Reading an antibody interface on a GIY-YIG nuclease superfamily protein

The binder covers a patch of the target made of a charged helix, the loop leading into it and neighboring segments from the start of the chain. The target is a GIY-YIG nuclease superfamily protein from Alphaproteobacteria, possibly a single domain of it, and the binder is an antibody Fv. No experiment underlies the structures or outcomes here; all are computed predictions.

Target sequence: MRVDESRCTAAYIMASRRHGTLYTGSALDLIPRVGDHKQGVGSKFVAKYGVTKLVWFEQFMSEARDREYEIKHWNRDWKVELIERSNPDWNDLFPVLSGAELPRRRSGS

Starting design: VH: EVQLVESGGGLVQPGGSLRLSCSASGFTLTKYFTHWVRQVPGKGLVWISFTSGREGYTAYADSVRGRFIISRDNAKNTLYLEMNNLRGEDTAVYYCARTGYDKHDWGQGTLVTVSS VL: DIQLTQSPDSLAVSLGERATINCKSSQSLVADGDDFSYLNWYQQRPGQPPRLLIHWGSTRFSGVPDRFSGSGFGTDFTLTITSLQAEDVAIYYCQQTYGAPYTFGQGTKLEIK

Numbering runs sequentially along each chain rather than following an antibody scheme. Binder residues are marked VH or VL, and unmarked residues belong to the target. Each trial mutates the running best, initially the starting design, and is compared with it.

Trial 1. What follows from VH T99H + VL H55V + VL R60A?

Prediction: The combination is computed to be favorable and becomes the running best. In CDR-H3, VH His99 keeps threonine's hydrogen bond to Glu63 and adds packing against it. Framework VL Val55 touches Met61, as histidine did. In CDR-L2, VL Arg60 had no stable partner, whereas alanine forms backbone hydrogen bonds with Met1 and Val3 and lies against Arg2. Removing a positive charge may let Arg2 approach, though no mutation is tested alone.

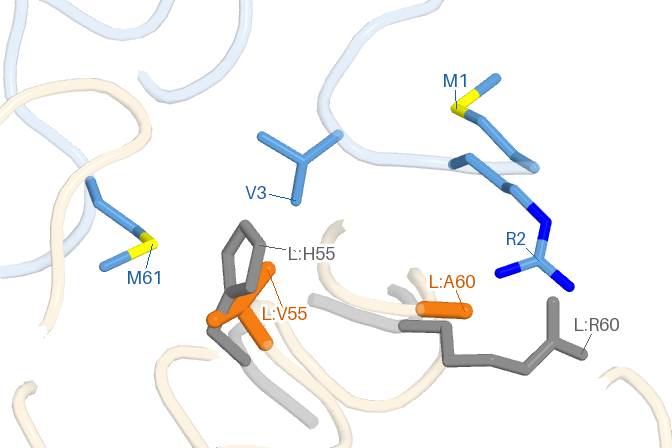
VL R60A and VL H55V near Met1, Arg2, Val3 and Met61, with old side chains gray, new ones orange and target residues blue. These views use one predicted model apiece and draw its polar contacts as dashes; a bond that most other predictions lack is treated as absent in the text.

Trial 2. How does VH R54K + VL T97F fare?

Prediction: The pair is computed to be neutral and is not kept. Lysine at VH 54 in CDR-H2 leaves a positive charge near Arg85, just as arginine did. Phenylalanine at VL 97 in CDR-L3 takes over threonine's contact with Ser62 without finding another partner.

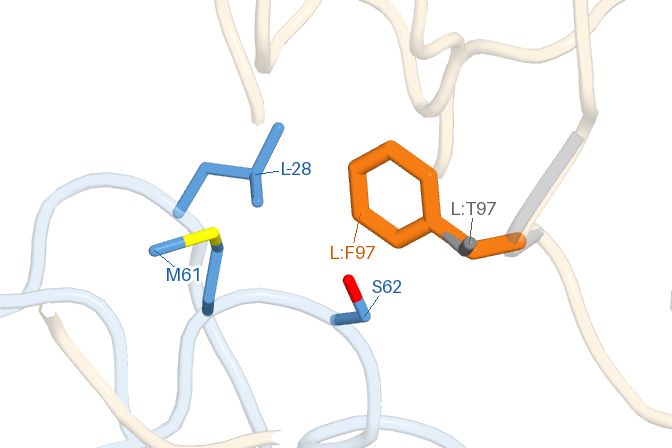
VL T97F with Leu28, Met61 and Ser62.

Trial 3. What is the effect of VL N40R + VL T59I?

Prediction: This is computed to be strongly unfavorable, and no reliable complex emerges. VL Asn40 in CDR-L1 had hydrogen-bonded to Ser62, and VL Thr59 in CDR-L2 to Arg7. Arginine may be too long for the first site, and isoleucine lacks a hydroxyl for the second; either could be responsible.

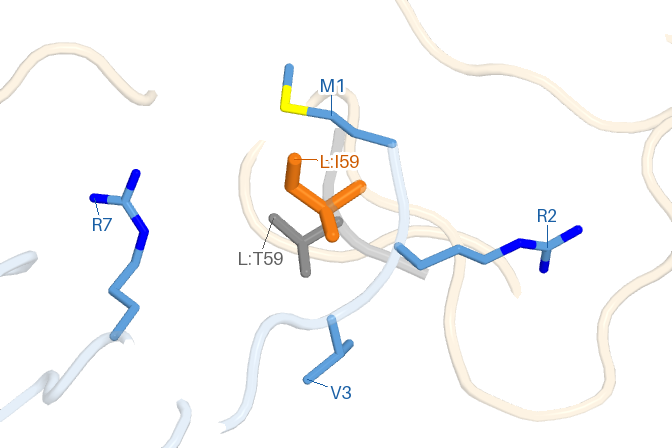
VL T59I with Met1, Arg2, Val3 and Arg7.

Trial 4. What happens with VL Y98L?

Prediction: Leucine is computed to be highly unfavorable, leaving the binding mode uncertain. VL Tyr98 in CDR-L3 had packed against Arg65 and hydrogen-bonded to it through the backbone. Leucine has the same backbone, so the flat ring, a good partner for arginine, is probably what is missed.

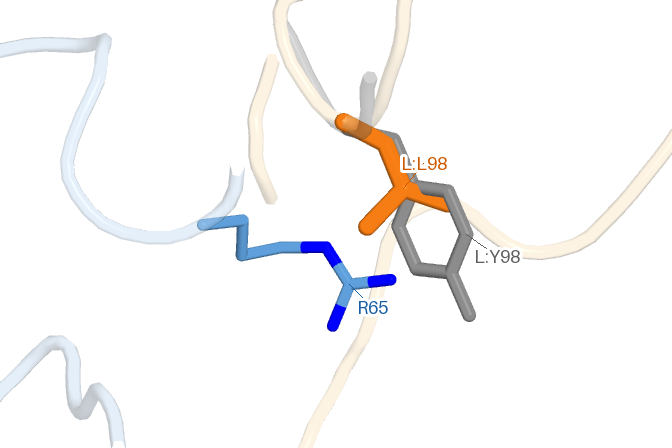
VL Y98L beside Arg65, with the variant superimposed on the earlier design's pose.

Trial 5. How does VH K31L + VH F50Y compare?

Prediction: These mutations are computed to be unfavorable and are dropped. VH 31 in CDR-H1 only grazes Glu58 as either residue. In CDR-H2, VH Tyr50 adds a hydrogen bond to Asp66, which phenylalanine merely packed against. However, VH Ser52 loses its bond to Glu70, and VL Asp34 its bond to the Leu28 backbone. The new bond may come at the price of a shifted fit.

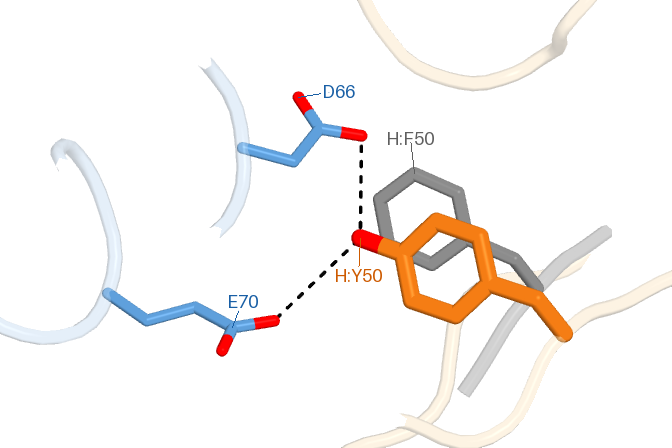
VH F50Y with Asp66 and Glu70.

Trial 6. What does VL N40S do?

Prediction: The computed effect is strongly unfavorable, with no dependable placement of the antibody. Serine can hydrogen-bond but is shorter than asparagine and may not reach Ser62. This mutation stands alone, so it shows that the position is sensitive in its own right.

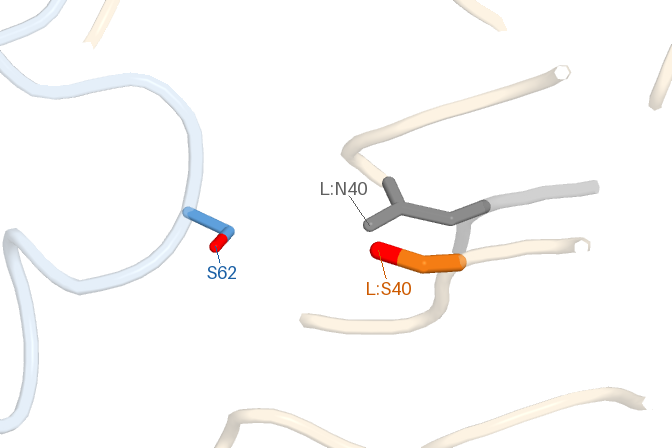
VL N40S beside Ser62.

Trial 7. What comes of VH F33E + VH E55Q?

Prediction: Together they are computed to be very unfavorable, and the complex is no longer modelled with confidence. VH Phe33 in CDR-H1 had rested on Phe60, Glu63 and Arg67, while VH Glu55 in CDR-H2 formed salt bridges with Arg67 and Arg85. One mutation puts an acid near Glu63 and the other removes the charge behind those bridges, so both are plausible causes.

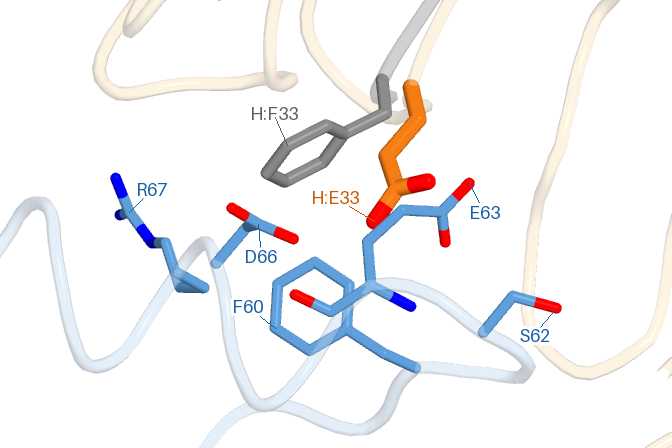
VH F33E among Phe60, Glu63, Asp66 and Arg67, with the variant overlaid on the earlier design's pose.

Trial 8. Where does VL G99A lead?

Prediction: Alanine is computed to make little difference, so the running best stands. Like glycine, it only brushes Asp66 from CDR-L3. Neighboring VL Ala100 loses its backbone hydrogen bond to Asp66, apparently at little cost.

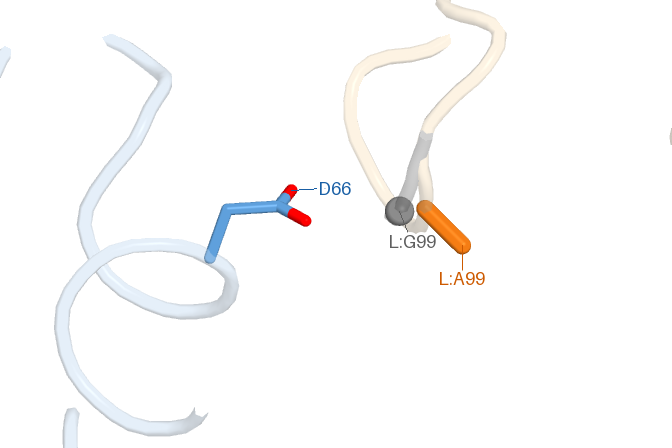
VL G99A beside Asp66.

Trial 9. What is the result of VL Y38W?

Prediction: Tryptophan is computed to be favorable and is carried forward. Tyrosine at this CDR-L1 position touched Leu28 and Arg65; the larger ring keeps both and also reaches Thr9 and Ser62. It probably fills the space between them more completely, outweighing a lost contact between VH His104 and Met61.

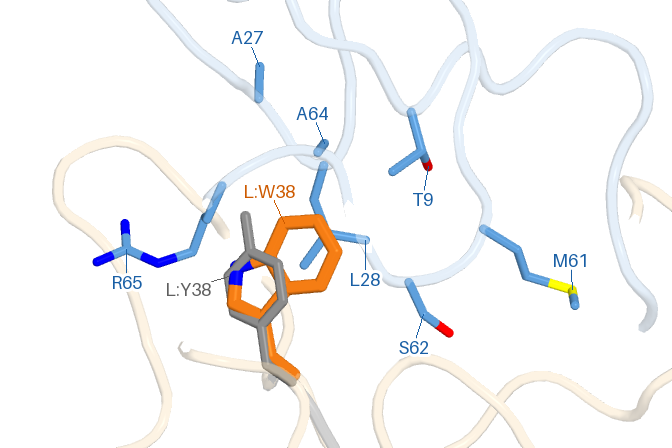
VL Y38W with Thr9, Leu28, Ser62 and Arg65.

Trial 10. How does VH F33Y + VL D34E turn out?

Prediction: This pair is computed to be favorable, giving a new running best. VH Tyr33 keeps phenylalanine's contacts with Phe60, Glu63 and Arg67. In CDR-L1, VL Glu34 retains the hydrogen bond to the Leu28 backbone but gives up aspartate's salt bridge to Arg33. Elsewhere VL Tyr98 gains a bond to Arg65 and VH Ser52 loses one to Glu70. These exchanges do not clearly explain the gain.

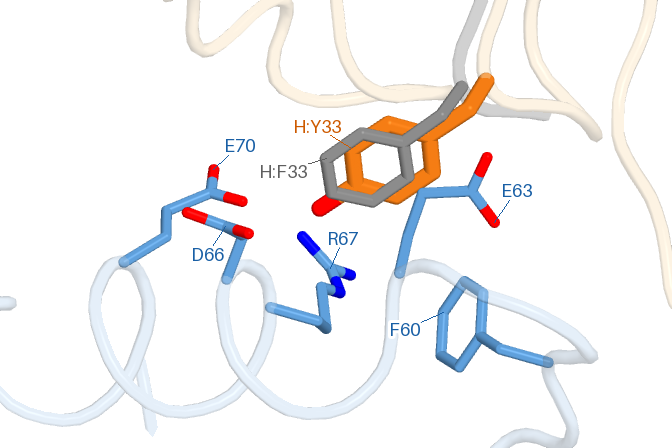
VH F33Y with Phe60, Glu63, Arg67 and Glu70.

Trial 11. What follows from VH Y33R + VL A60P?

Prediction: The outcome is computed to be strongly unfavorable, without a trustworthy bound structure. Arginine replaces the ring on Phe60 and brings positive charge near Arg67. Proline has no backbone NH, which could disrupt the pairing of VL Ala60 with Met1 and Val3. The two effects cannot be separated.

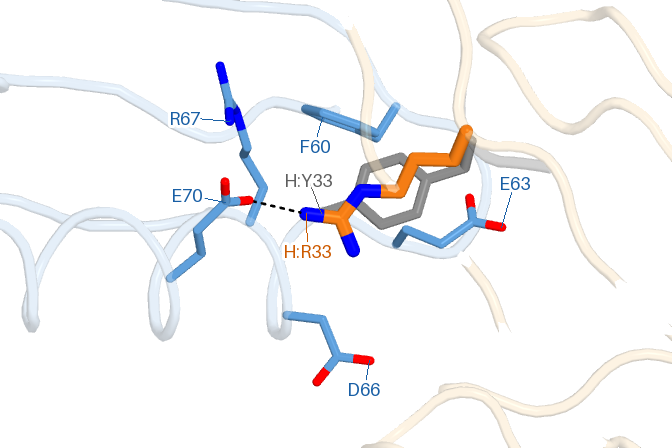
VH Y33R with Phe60, Glu63, Asp66 and Arg67.

Trial 12. What is the effect of VH Y101I?

Prediction: Isoleucine is computed to be highly unfavorable, and no convincing complex forms. VH Tyr101 in CDR-H3 had packed against Val3, Gln59 and Phe60 while hydrogen-bonding to Ser6 and the backbones of Val3 and Arg7. A shorter, purely nonpolar side chain probably cannot bridge these segments.

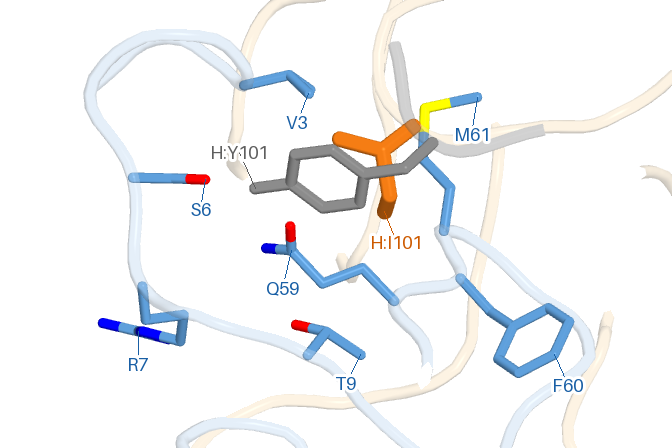
VH Y101I among Val3, Ser6, Arg7, Gln59 and Phe60, with the variant placed on the earlier design's pose.

Trial 13. How does VL E34D + VL D35P fare?

Prediction: Computed to be favorable, these mutations enter the running best. The restored VL Asp34 holds Leu28 as glutamate did. VL Asp35 had no lasting contact, whereas proline rests against Asp29. Proline may stiffen CDR-L1 and relieve repulsion from Asp29, but its share is not isolated.

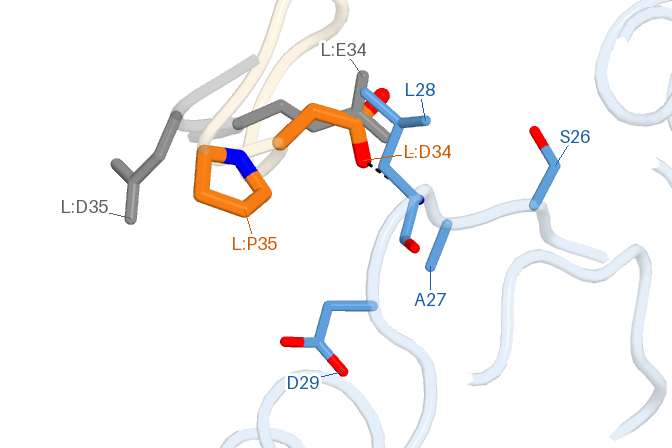
VL E34D and VL D35P with Ala27, Leu28 and Asp29.

Trial 14. What happens with VL A31Y + VL N40L + VL G99F?

Prediction: The set is computed to be unfavorable and is discarded. VL Tyr31 in CDR-L1 keeps alanine's contact with Arg65 and adds a hydrogen bond to Glu68. VL Phe99 packs on Asp66 and Tyr69, where glycine made little contact. Yet VL Leu40 cannot make asparagine's bond to Ser62, and VL Pro35 leaves Asp29. Given the earlier serine result, losing asparagine is a likely, though unproven, cause.

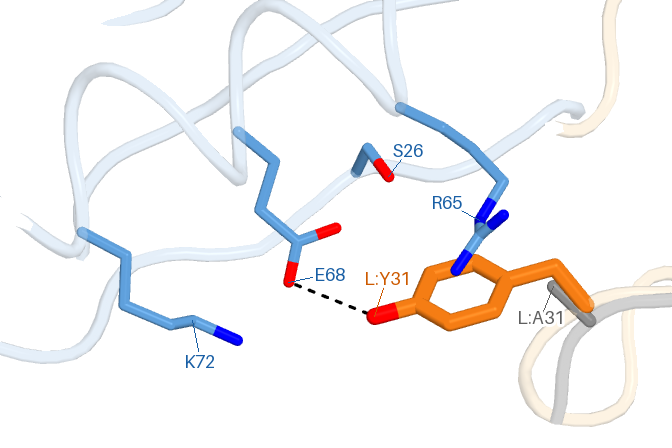
VL A31Y with Arg65 and Glu68.

Trial 15. What comes of VH Y33K + VL F36E + VL T59W?

Prediction: This combination is computed to be unfavorable, leaving the running best unchanged. VH Lys33 still touches Phe60 and Glu63, though without a ring. In CDR-L1, VL Glu36 trades phenylalanine's packing on Arg7 for a salt bridge. VL Trp59 packs along Met1 to Val3 and against Arg7 but loses threonine's hydrogen bond. VH Tyr101 and VH Asp102 also lose Val3, suggesting that the target's N-terminus is displaced.

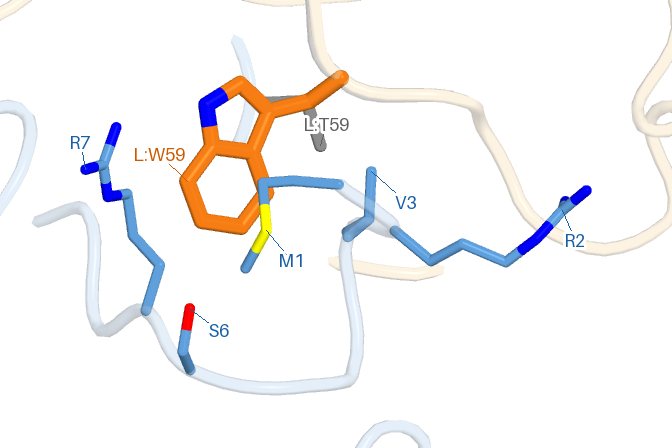
VL T59W with Met1, Arg2, Val3 and Arg7.

Trial 16. How does VH Y33F + VL D34G compare?

Prediction: The pair is computed to be strongly unfavorable. VH Phe33 keeps tyrosine's contacts with Phe60 and Glu63 and adds Arg67. VL Gly34 loses both the packing on Leu28 and the bond to its backbone, while CDR-H3 slips from Val3. Phenylalanine served in earlier running bests, so glycine is the likelier cause.

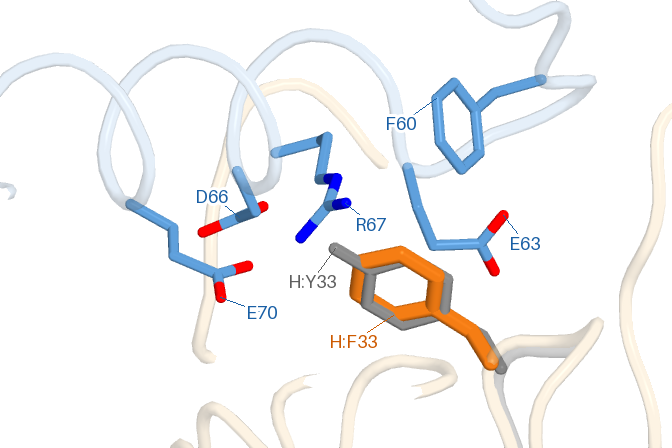
VH Y33F with Phe60, Glu63 and Arg67.

Trial 17. What does VH D102N do?

Prediction: Asparagine is computed to be neutral and is not adopted. It touches Val3 from CDR-H3 just as aspartate did, suggesting that charge matters little here.

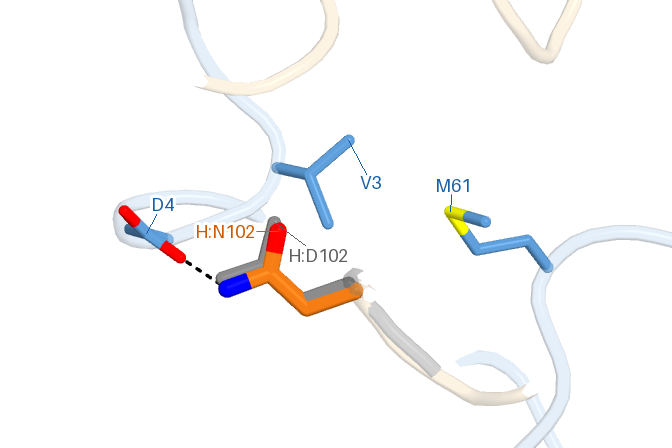
VH D102N with Val3, Asp4 and Met61.

The overall best comes from trial 13 and is computed to be far more favorable than the start, with a confidently modelled interface. It carries VH F33Y + VH T99H + VL D35P + VL Y38W + VL H55V + VL R60A.

Final design: VH: EVQLVESGGGLVQPGGSLRLSCSASGFTLTKYYTHWVRQVPGKGLVWISFTSGREGYTAYADSVRGRFIISRDNAKNTLYLEMNNLRGEDTAVYYCARHGYDKHDWGQGTLVTVSS VL: DIQLTQSPDSLAVSLGERATINCKSSQSLVADGDPFSWLNWYQQRPGQPPRLLIVWGSTAFSGVPDRFSGSGFGTDFTLTITSLQAEDVAIYYCQQTYGAPYTFGQGTKLEIK

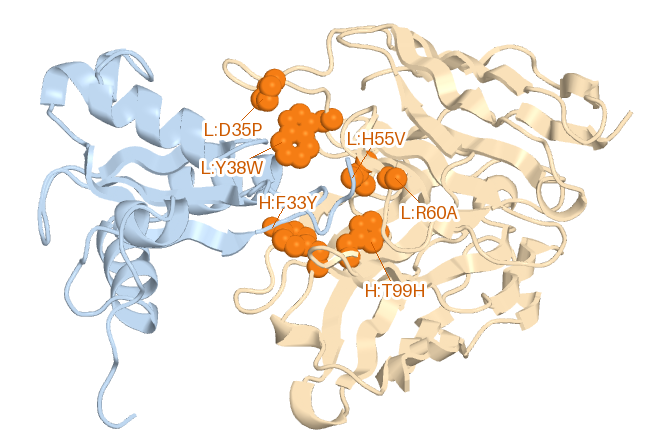
The whole final complex, with the target pale blue, the binder pale orange and side chains that differ from the start as orange spheres.

The predictions favor aromatic side chains at the heart of this interface: tyrosine at VH 101 between the N-terminal segment and Phe60, tyrosine at VL 98 against Arg65, and tryptophan at VL 38 over Leu28. They also favor asparagine at VL 40, facing Ser62. Single mutations support each of these preferences.

With less certainty, since the mutations came in groups, they favor an aromatic ring at VH 33, histidine at VH 99 against Glu63, and an acid at VL 34 for the Leu28 backbone, followed by proline. The same caution applies to glutamate at VH 55 for Arg67 and Arg85, and to threonine and alanine at VL 59 and 60 along the N-terminus.

The predictions argue against swapping the key tyrosines for aliphatic residues, putting a charge at VH 33, or giving up the bonds to Ser62 and Leu28. A new hydrogen bond or salt bridge is not enough to expect tighter binding when established contacts are lost along the way.